The target was the flagellar assembly factor FliW from Lachnospiraceae.

Target sequence: MKINAKYFGSLSYDPEDLIYLPDGLFGFESYKNFLPLPFHETTDSLLSFQSTDDETLSFILMNPFRFFPDYSPVLSEKDKKDLNLTCEDDISYYVICVLNESLTDSTVNLKAPLAVNVRNRTGKQIILDEPAYSFKHAIPANGRE

Starting minibinder sequence: RRFFEKNRPEDSSSSAKLSDEEMKEVLRALAKIAIAQGIKIEIDSEFAQRILEALEEAEDDENPLVSAEEFREYLREQQ

Predicted structure:
Amino acid sequence: MKINAKYFGSLSYDPEDLIYLPDGLFGFESYKNFLPLPFHETTDSLLSFQSTDDETLSFILMNPFRFFPDYSPVLSEKDKKDLNLTCEDDISYYVICVLNESLTDSTVNLKAPLAVNVRNRTGKQIILDEPAYSFKHAIPANGRE
Amino acid sequence: RRFFEKNRPEDSSSSAKLSDEEMKEVLRALAKIAIAQGIKIEIDSEFAQRILEALEEAEDDENPLVSAEEFREYLREQQ
């Protein structure tokens, strides 16, 4: 199948590479089919999460464990059921990143990660109970001291 | 396509930080994202300079997302 991806232009993709979000993302509930596209062939630190329903819509996903090594998301029993999760090792987490004019103005949503069951390639944006996590964390990559 | 870093590193906190090379790859991706989104970045800012340095180190790479010259031109056009 073919798509004009927001960051990569025209490309062909295999429908088996799609991630299905039955409830979409917060604020984008009608967009259910996404193609993950890496910016780097060997890392998943950042990904384009490209809608195949609207070519102008792409989210930037961050691998949160590379930037926040103490990040400890916990799925509720309801979330495990909604994801049809049979083994907790089959879950992967990514967080939505919003780039702005500087890293200190850019934000990462640690409170509401995208959880993906990699066996059935379905995902759900979940809300974590941990009060220390915010919808708008600064990116820690601005390390000076 | 695998998205797997669901396990935290078992090692010390030093192994958990982004490596310098990983940060450079992130900065190169941010250049592409900024251009595609039309994000204004001040040419003299630390952010712009970190991105340019990362792009310049990658000038020998085949098919970079954004060349250093392309990003410089973008910065000039935004001023």

All structures and changes in binding described here were computed rather than measured.

## Round 1: A34->S

Binder A34, in the first helix, only grazed target L99. With A34->S in place, predicted binding was about the same as for the incumbent, the starting design, which was retained. The serine found no lasting partner, suggesting that this position contributed little.

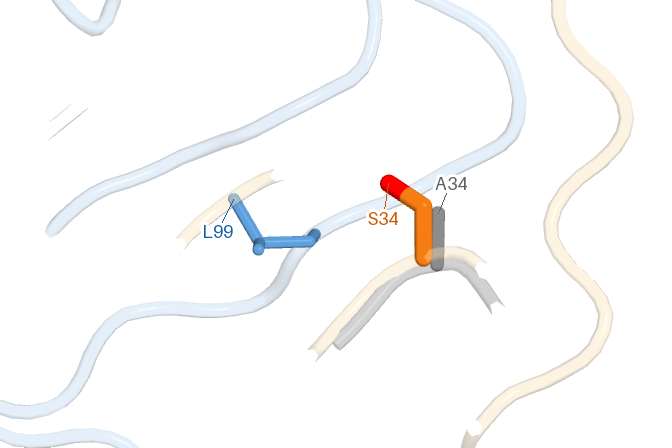
A34->S beside target L99, with the old side chain gray, the new one orange and target residues blue. The close-ups each come from a single predicted structure, whose polar contacts are dashed; the text follows the consensus of the predictions, so the two can differ.

## Round 2: K6->L/A36->H/N63->E

Binder K6, in the N-terminal loop, lay against target D89, helical A36 met target Y7, and loop residue N63 had no stable contact. Predicted affinity worsened. The pose shifted: the leucine reached target I19 and V118, the histidine stayed on Y7, and the glutamate remained unengaged. Binder F3 left target L47, a possible cost that could not be assigned to one substitution.

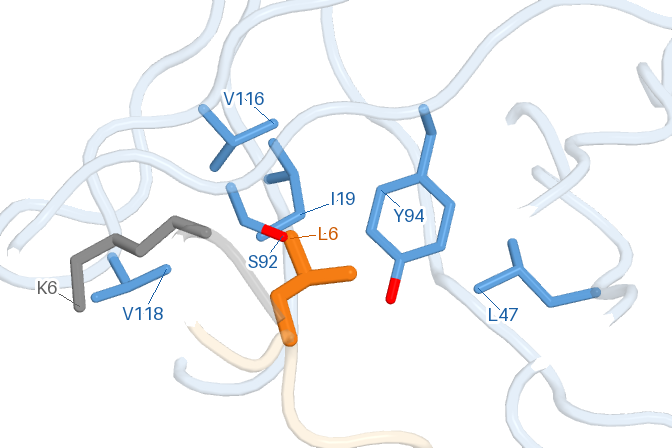
K6->L near target I19 and V118, with the old binder laid onto the new pose.

## Round 3: R50->Y

Binder R50, in the second helix, hydrogen-bonded to the backbone of target A141. Of the incumbent and the variant, the better predicted binder was the incumbent. Tyrosine made no sustained contact, and its rigid ring may have suited this site less well than the flexible arginine.

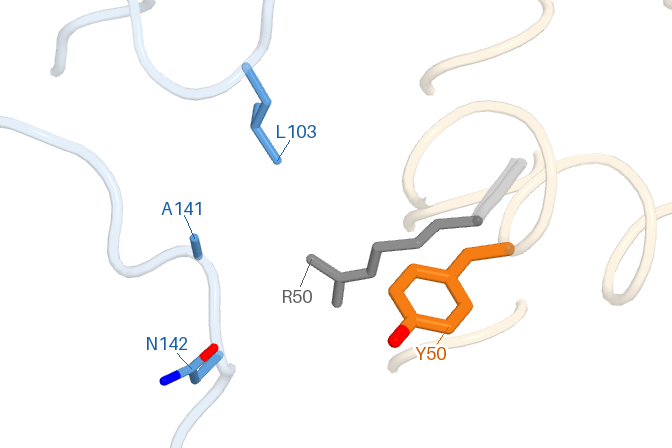
R50->Y near target L103, A141 and N142.

## Round 4: E5->M/L18->K/L30->V

In the binder's loop, E5 brushed target S92 and L18 rested on target R66 and F67; helical L30 met target L46 and L99. The variant was predicted to bind about as tightly as the incumbent, which stayed. In a shifted pose, the methionine reached target I19, P36, F49 and Y94, while the lysine disengaged and the valine kept only L99. Hydrophobic gains and losses may have cancelled.

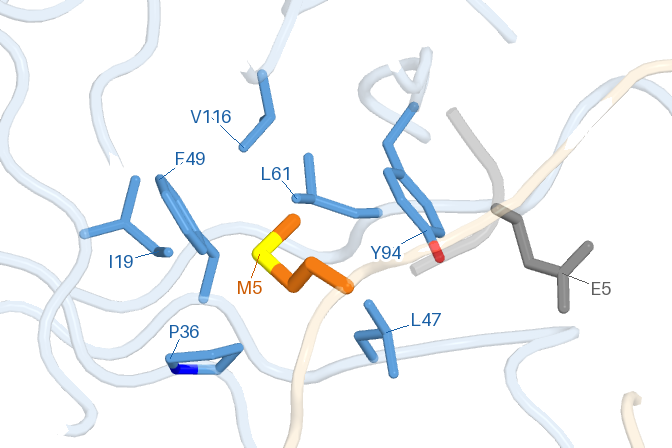
E5->M near target I19, P36, F49 and Y94, with the old binder laid onto the new pose.

## Round 5: A16->G/E25->L/F47->W

Binder loop residue A16 skimmed target F65, R66 and P69. On the helices, E25 touched target H40, and F47 touched target E101, S102 and L103. These substitutions strengthened the predicted interaction, and the variant became the incumbent.

Tryptophan bridged target L103 and the I139–A141 stretch, while leucine lay against target H40 and T43 and formed a backbone hydrogen bond to H40. Glycine made little contact, but nearby binder L18 gained a backbone hydrogen bond with target R66. Greater nonpolar burial and a more pliable loop were plausible causes, though no substitution was tested alone.

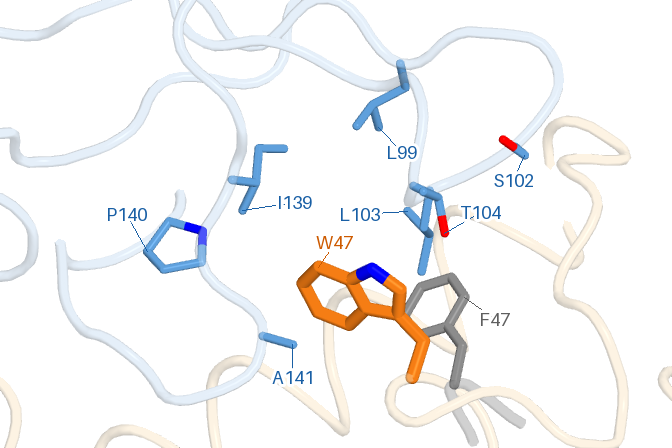
F47->W among target L103, I139, P140 and A141.

## Round 6: N63->E

Binder N63 still had no regular partner on the target. With N63->E in place, computed binding matched that of the incumbent, which was kept. The glutamate also stayed clear of the target, implying that round 2's decline arose mainly from its other substitutions.

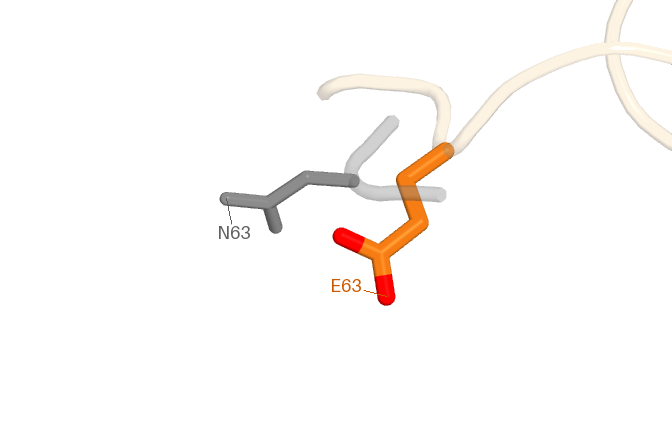
N63->E, with no target residue close enough to be drawn.

## Round 7: F4->M/N7->G/K40->E

Binder F4 occupied a hydrophobic patch of target I19, P36, F49, L61, Y94, L114 and V116. Binder N7 touched target F65 and S92 and bonded to the Y93 backbone, while K40, in a later loop, paired backbones with target E101 and L103. Predicted affinity was maintained, leaving the incumbent in place.

Methionine covered the patch except for L114 and V116, glycine made backbone bonds to target S92–Y94, and glutamate preserved the pairing. Reliance on main-chain bonds probably explained why position 40 tolerated a charge reversal.

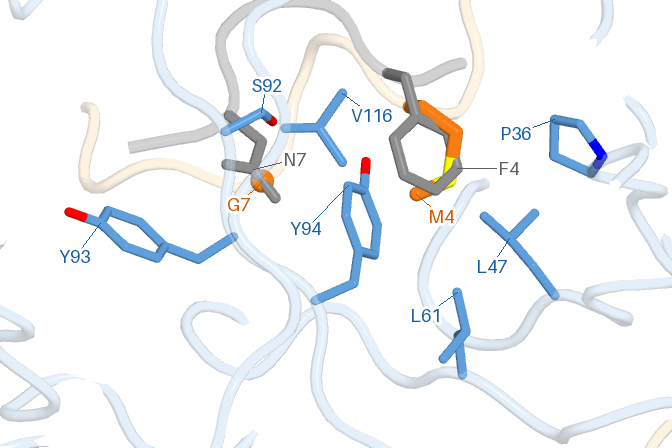
F4->M/N7->G beside target P36, L61, S92, Y93 and Y94.

## Round 8: K17->R/L30->E/I33->M

Binder loop residue K17 lightly touched target R66 and P69. In the first helix, L30 met target L46, and I33 met target Y7, F39 and I60. The incumbent was by far the better predicted binder. The variant could not be placed reliably, so its contacts were unknown. Forcing glutamate against a hydrophobic surface was a plausible but unisolated cause.

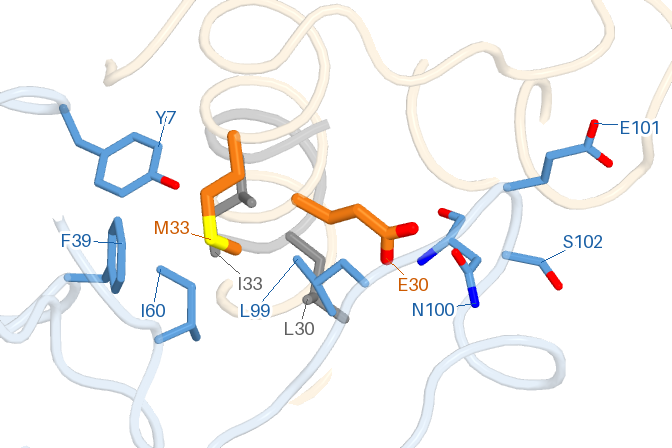
L30->E/I33->M with target Y7, F39, I60 and L99.

## Round 9: K32->F

Binder K32, in the first helix, made only glancing contact with target Y7 and F39. The K32->F variant was predicted to bind more tightly and replaced the incumbent. Phenylalanine settled against both aromatic residues, probably burying surface that the charged, flexible lysine had covered poorly.

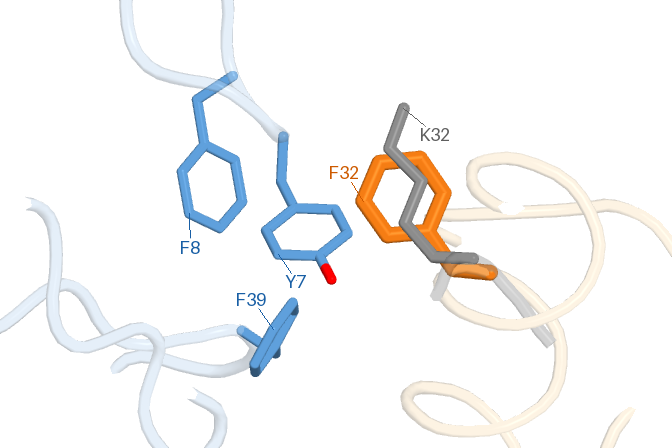
K32->F beside target Y7, F8 and F39.

## Round 10: F3->Y/L18->A/F32->P

Binder F3 contacted target P38, D44 and L47, L18 contacted target R66 and F67, and F32 covered target Y7 and F39. Relative to the incumbent, the predicted interaction became much weaker. Tyrosine moved toward target P36 and lost D44 and L47, alanine kept F67 and the backbone bond to R66, and proline scarcely reached Y7. Proline may also have distorted the helix, although the three effects were not separated.

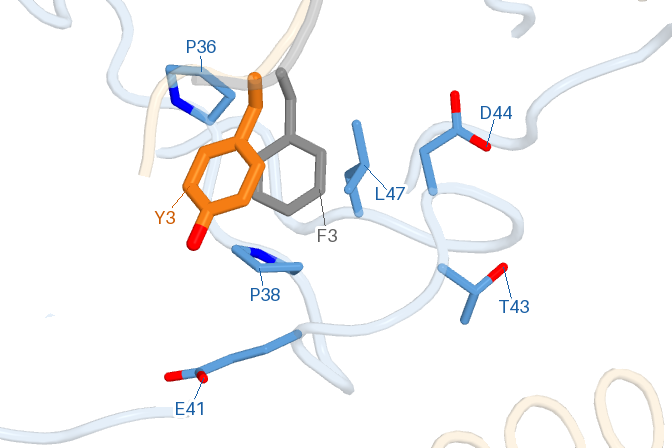
F3->Y near target P36, P38, D44 and L47.

## Round 11: M23->L/R28->S/R50->A

On the binder's helices, M23 touched target N142 and G143, R28 grazed target H40, and R50 bonded to target A141 and touched N142. With these substitutions, modelled binding was essentially unchanged, and the incumbent stood. Leucine retained N142, while serine and alanine made only faint contacts. The R50 hydrogen bond thus seemed dispensable, so its loss alone was unlikely to explain round 3.

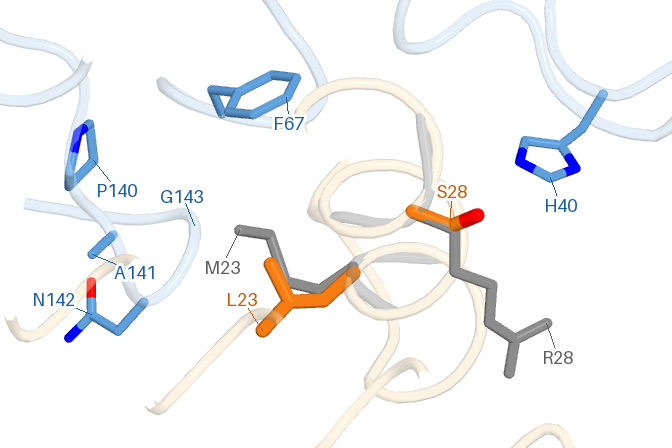
M23->L/R28->S near target H40, N142 and G143.

## Round 12: R8->D/L27->Q/K40->F

Binder loop residue R8 lay along target F65 and P73, bonding to the latter's backbone. Helical L27 brushed target A141, and K40 paired with the backbone of target E101 and L103. Computed affinity fell. Phenylalanine kept the pairing and glutamine bonded to the A141 backbone, but aspartate lost the arginine's contacts. Its short acidic side chain, unable to donate that hydrogen bond, was a possible cause.

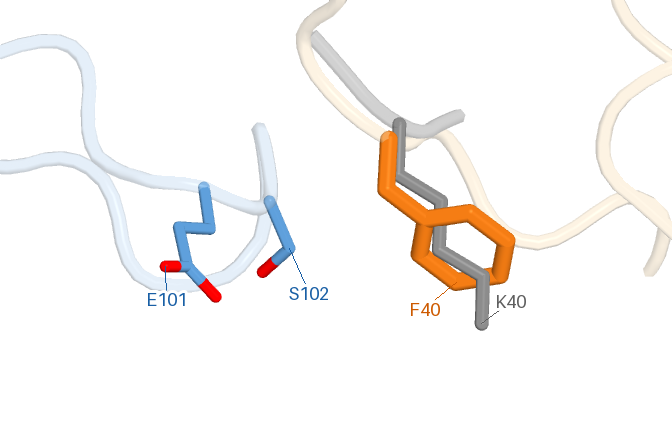
K40->F beside target E101 and S102.

## Round 13: S14->R

Binder S14, in the N-terminal loop, had no persistent contact with the target. Neither design was the better predicted binder, so the incumbent remained. Arginine likewise found no partner, consistent with a position exposed to solvent.

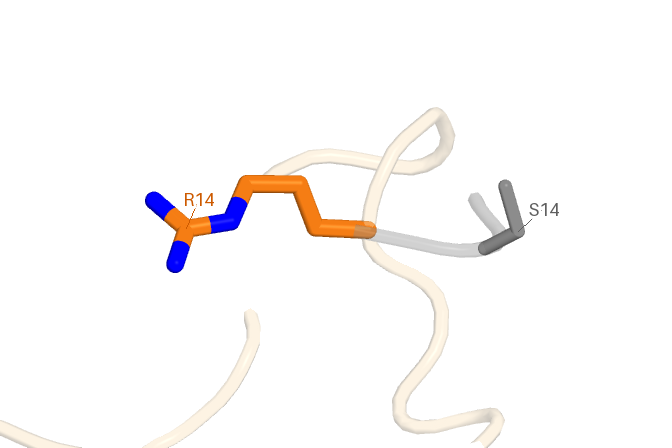
S14->R, with no target residue near enough to be shown.

## Round 14: R8->W/A29->Y/W47->Y

Binder R8 engaged target F65 and P73, helical A29 sat against target F39, and W47 spanned target L103 and I139–A141. The variant was expected to bind less tightly than the incumbent. It adopted a different pose, with binder W8 on target F39, Y47 on target H40, and Y29 among target L99, N100, L103 and S106. Tyrosine may have been too large for alanine's place, though any of the substitutions could have driven the rearrangement.

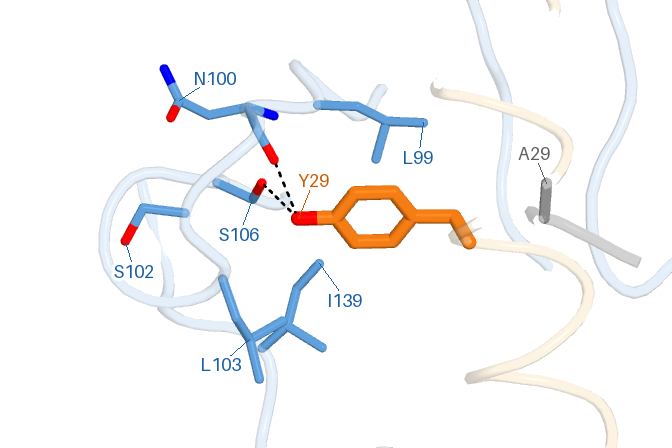
A29->Y near target L99, N100, L103 and S106, with the old binder laid onto the new pose.

## Round 15: I39->F

Binder I39, in the loop after the first helix, nestled against target L99, S102 and L103. Relative to the incumbent, I39->F weakened the predicted interaction. The ring lay against target L99, N100 and E101 instead, and binder K40 lost its S102 contact and its backbone bond to L103. The bulkier residue apparently disturbed the neighbouring pairing.

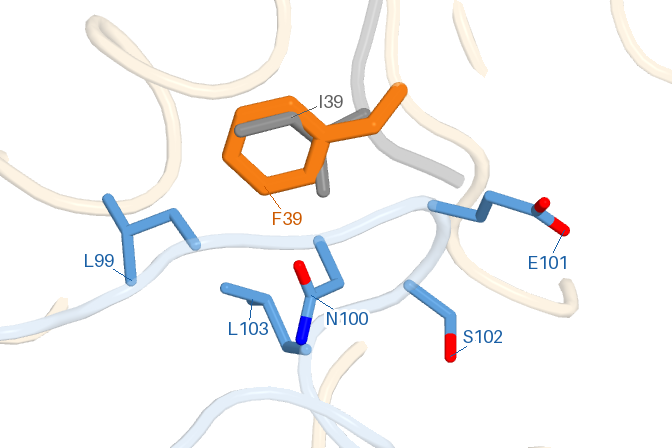
I39->F beside target L99 through L103.

## Round 16: F32->G

Binder F32 rested on target Y7 and F39. With F32->G in place, predicted binding was weaker than for the incumbent. Glycine reached neither residue, and binder L25 lost its backbone bond to target H40. Removing the ring probably uncovered the aromatic patch and may have loosened the helix.

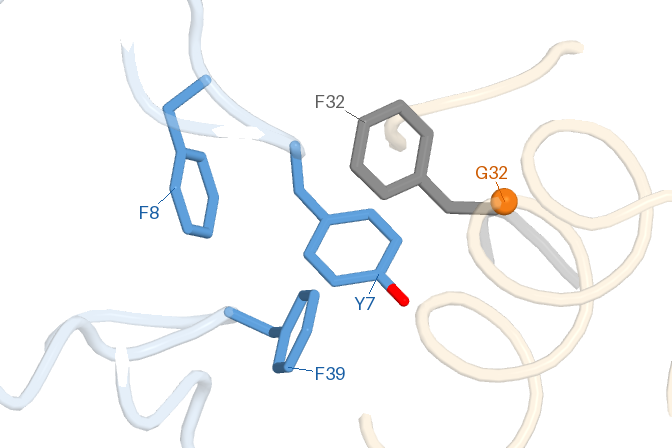
F32->G near target Y7, F8 and F39.

## Round 17: K6->R/D20->A/I33->T

Binder K6 touched target D89, while in the first helix D20 skimmed target R144 and I33 met target Y7, F39 and I60. Modelled affinity held level, and the incumbent was retained. Arginine formed a salt bridge with target D90 and bonded to the D89 backbone, but approached the positive R119, which perhaps offset the gain. Alanine remained peripheral, and threonine, branched like isoleucine, kept the same partners.

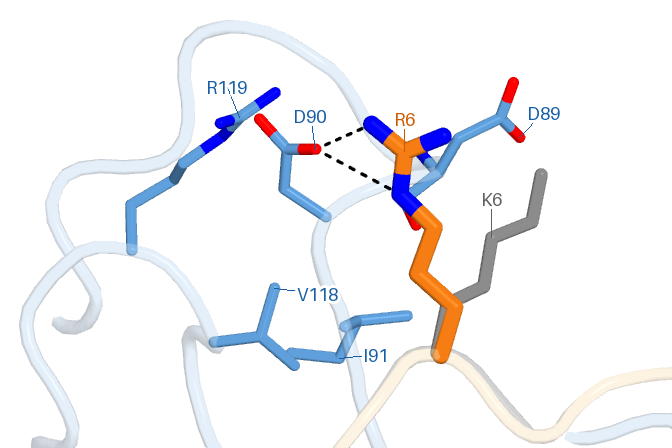
K6->R near target D89, D90 and R119.

## Round 18: E22->W/F32->W/E46->L

On the binder's helices, E22 formed a salt bridge with target R66, F32 covered target Y7 and F39, and E46 touched target A141. Of the two designs, the incumbent was the better predicted binder by a wide margin. Binder W22 exchanged the salt bridge for packing against target R66 and F67, while the other two positions kept their partners. The binder's N-terminus also lost contacts with target D17, L114 and R121. Lost charge pairing or crowding might have contributed, but the contacts did not clearly explain so large a decline.

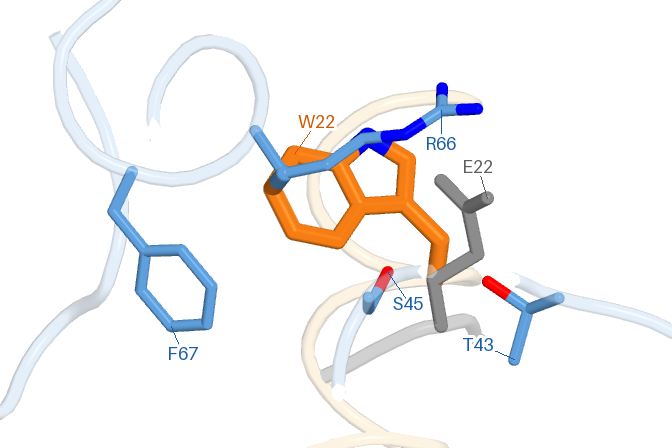
E22->W beside target R66 and F67.

## Round 19: K6->H/Q37->I/W47->M

Binder K6 lay against target D89, helical Q37 against target Y7, and W47 across target L103 and I139–A141. The variant was expected to bind more weakly than the incumbent. Isoleucine stayed on Y7, but histidine disengaged and methionine lost I139 and P140; binder R8 also released target F65 and P73. Reduced coverage at position 47 was one plausible contributor.

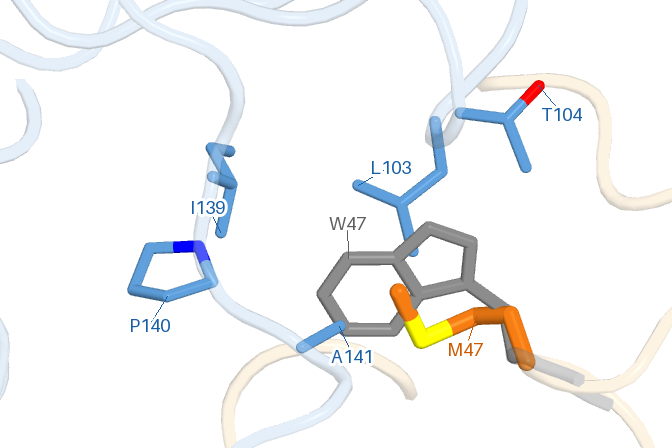
W47->M near target L103, I139, P140 and A141.

## The resulting design

The best design came from round 9 and carried A16->G/E25->L/K32->F/F47->W. It was predicted to bind better than the starting design, with a confidently modelled interface.

Final sequence: RRFFEKNRPEDSSSSGKLSDEEMKLVLRALAFIAIAQGIKIEIDSEWAQRILEALEEAEDDENPLVSAEEFREYLREQQ

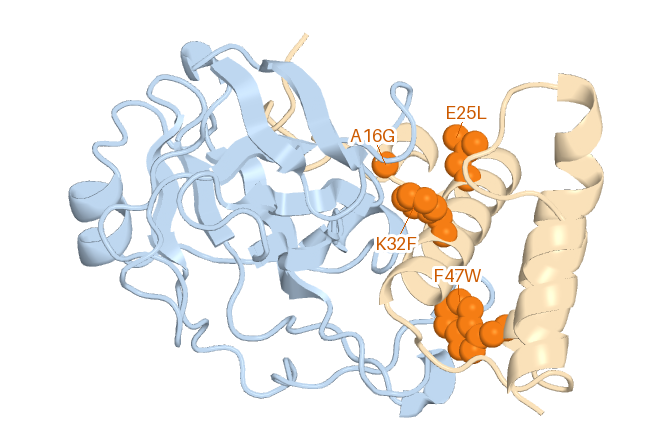
The final complex, with the target pale blue, the binder pale orange and side chains that differ from the start as orange spheres.

The predictions favored a binder covering several hydrophobic patches on FliW. The clearest preference was for phenylalanine at binder position 32, against target Y7 and F39. Tryptophan at 47, spanning target L103 and I139–A141, and leucine at 25, beside target H40 and T43, were favored as part of a group. Binder F4 filled the patch around target F49 and Y94, where methionine also appeared acceptable, and the compact I39 supported backbone pairing with target E101 and L103.

Among polar contacts, the predictions tentatively favored keeping binder R8 at target P73 and binder E22 at target R66, while binder positions 14, 34 and 63 tolerated the substitutions tried. They disfavored glycine at 32, phenylalanine at 39 and tyrosine at 50. On the weaker evidence of combined substitutions, they also argued against bulk at 29, an acid at 30, proline at 32 and tryptophans at 22 and 32.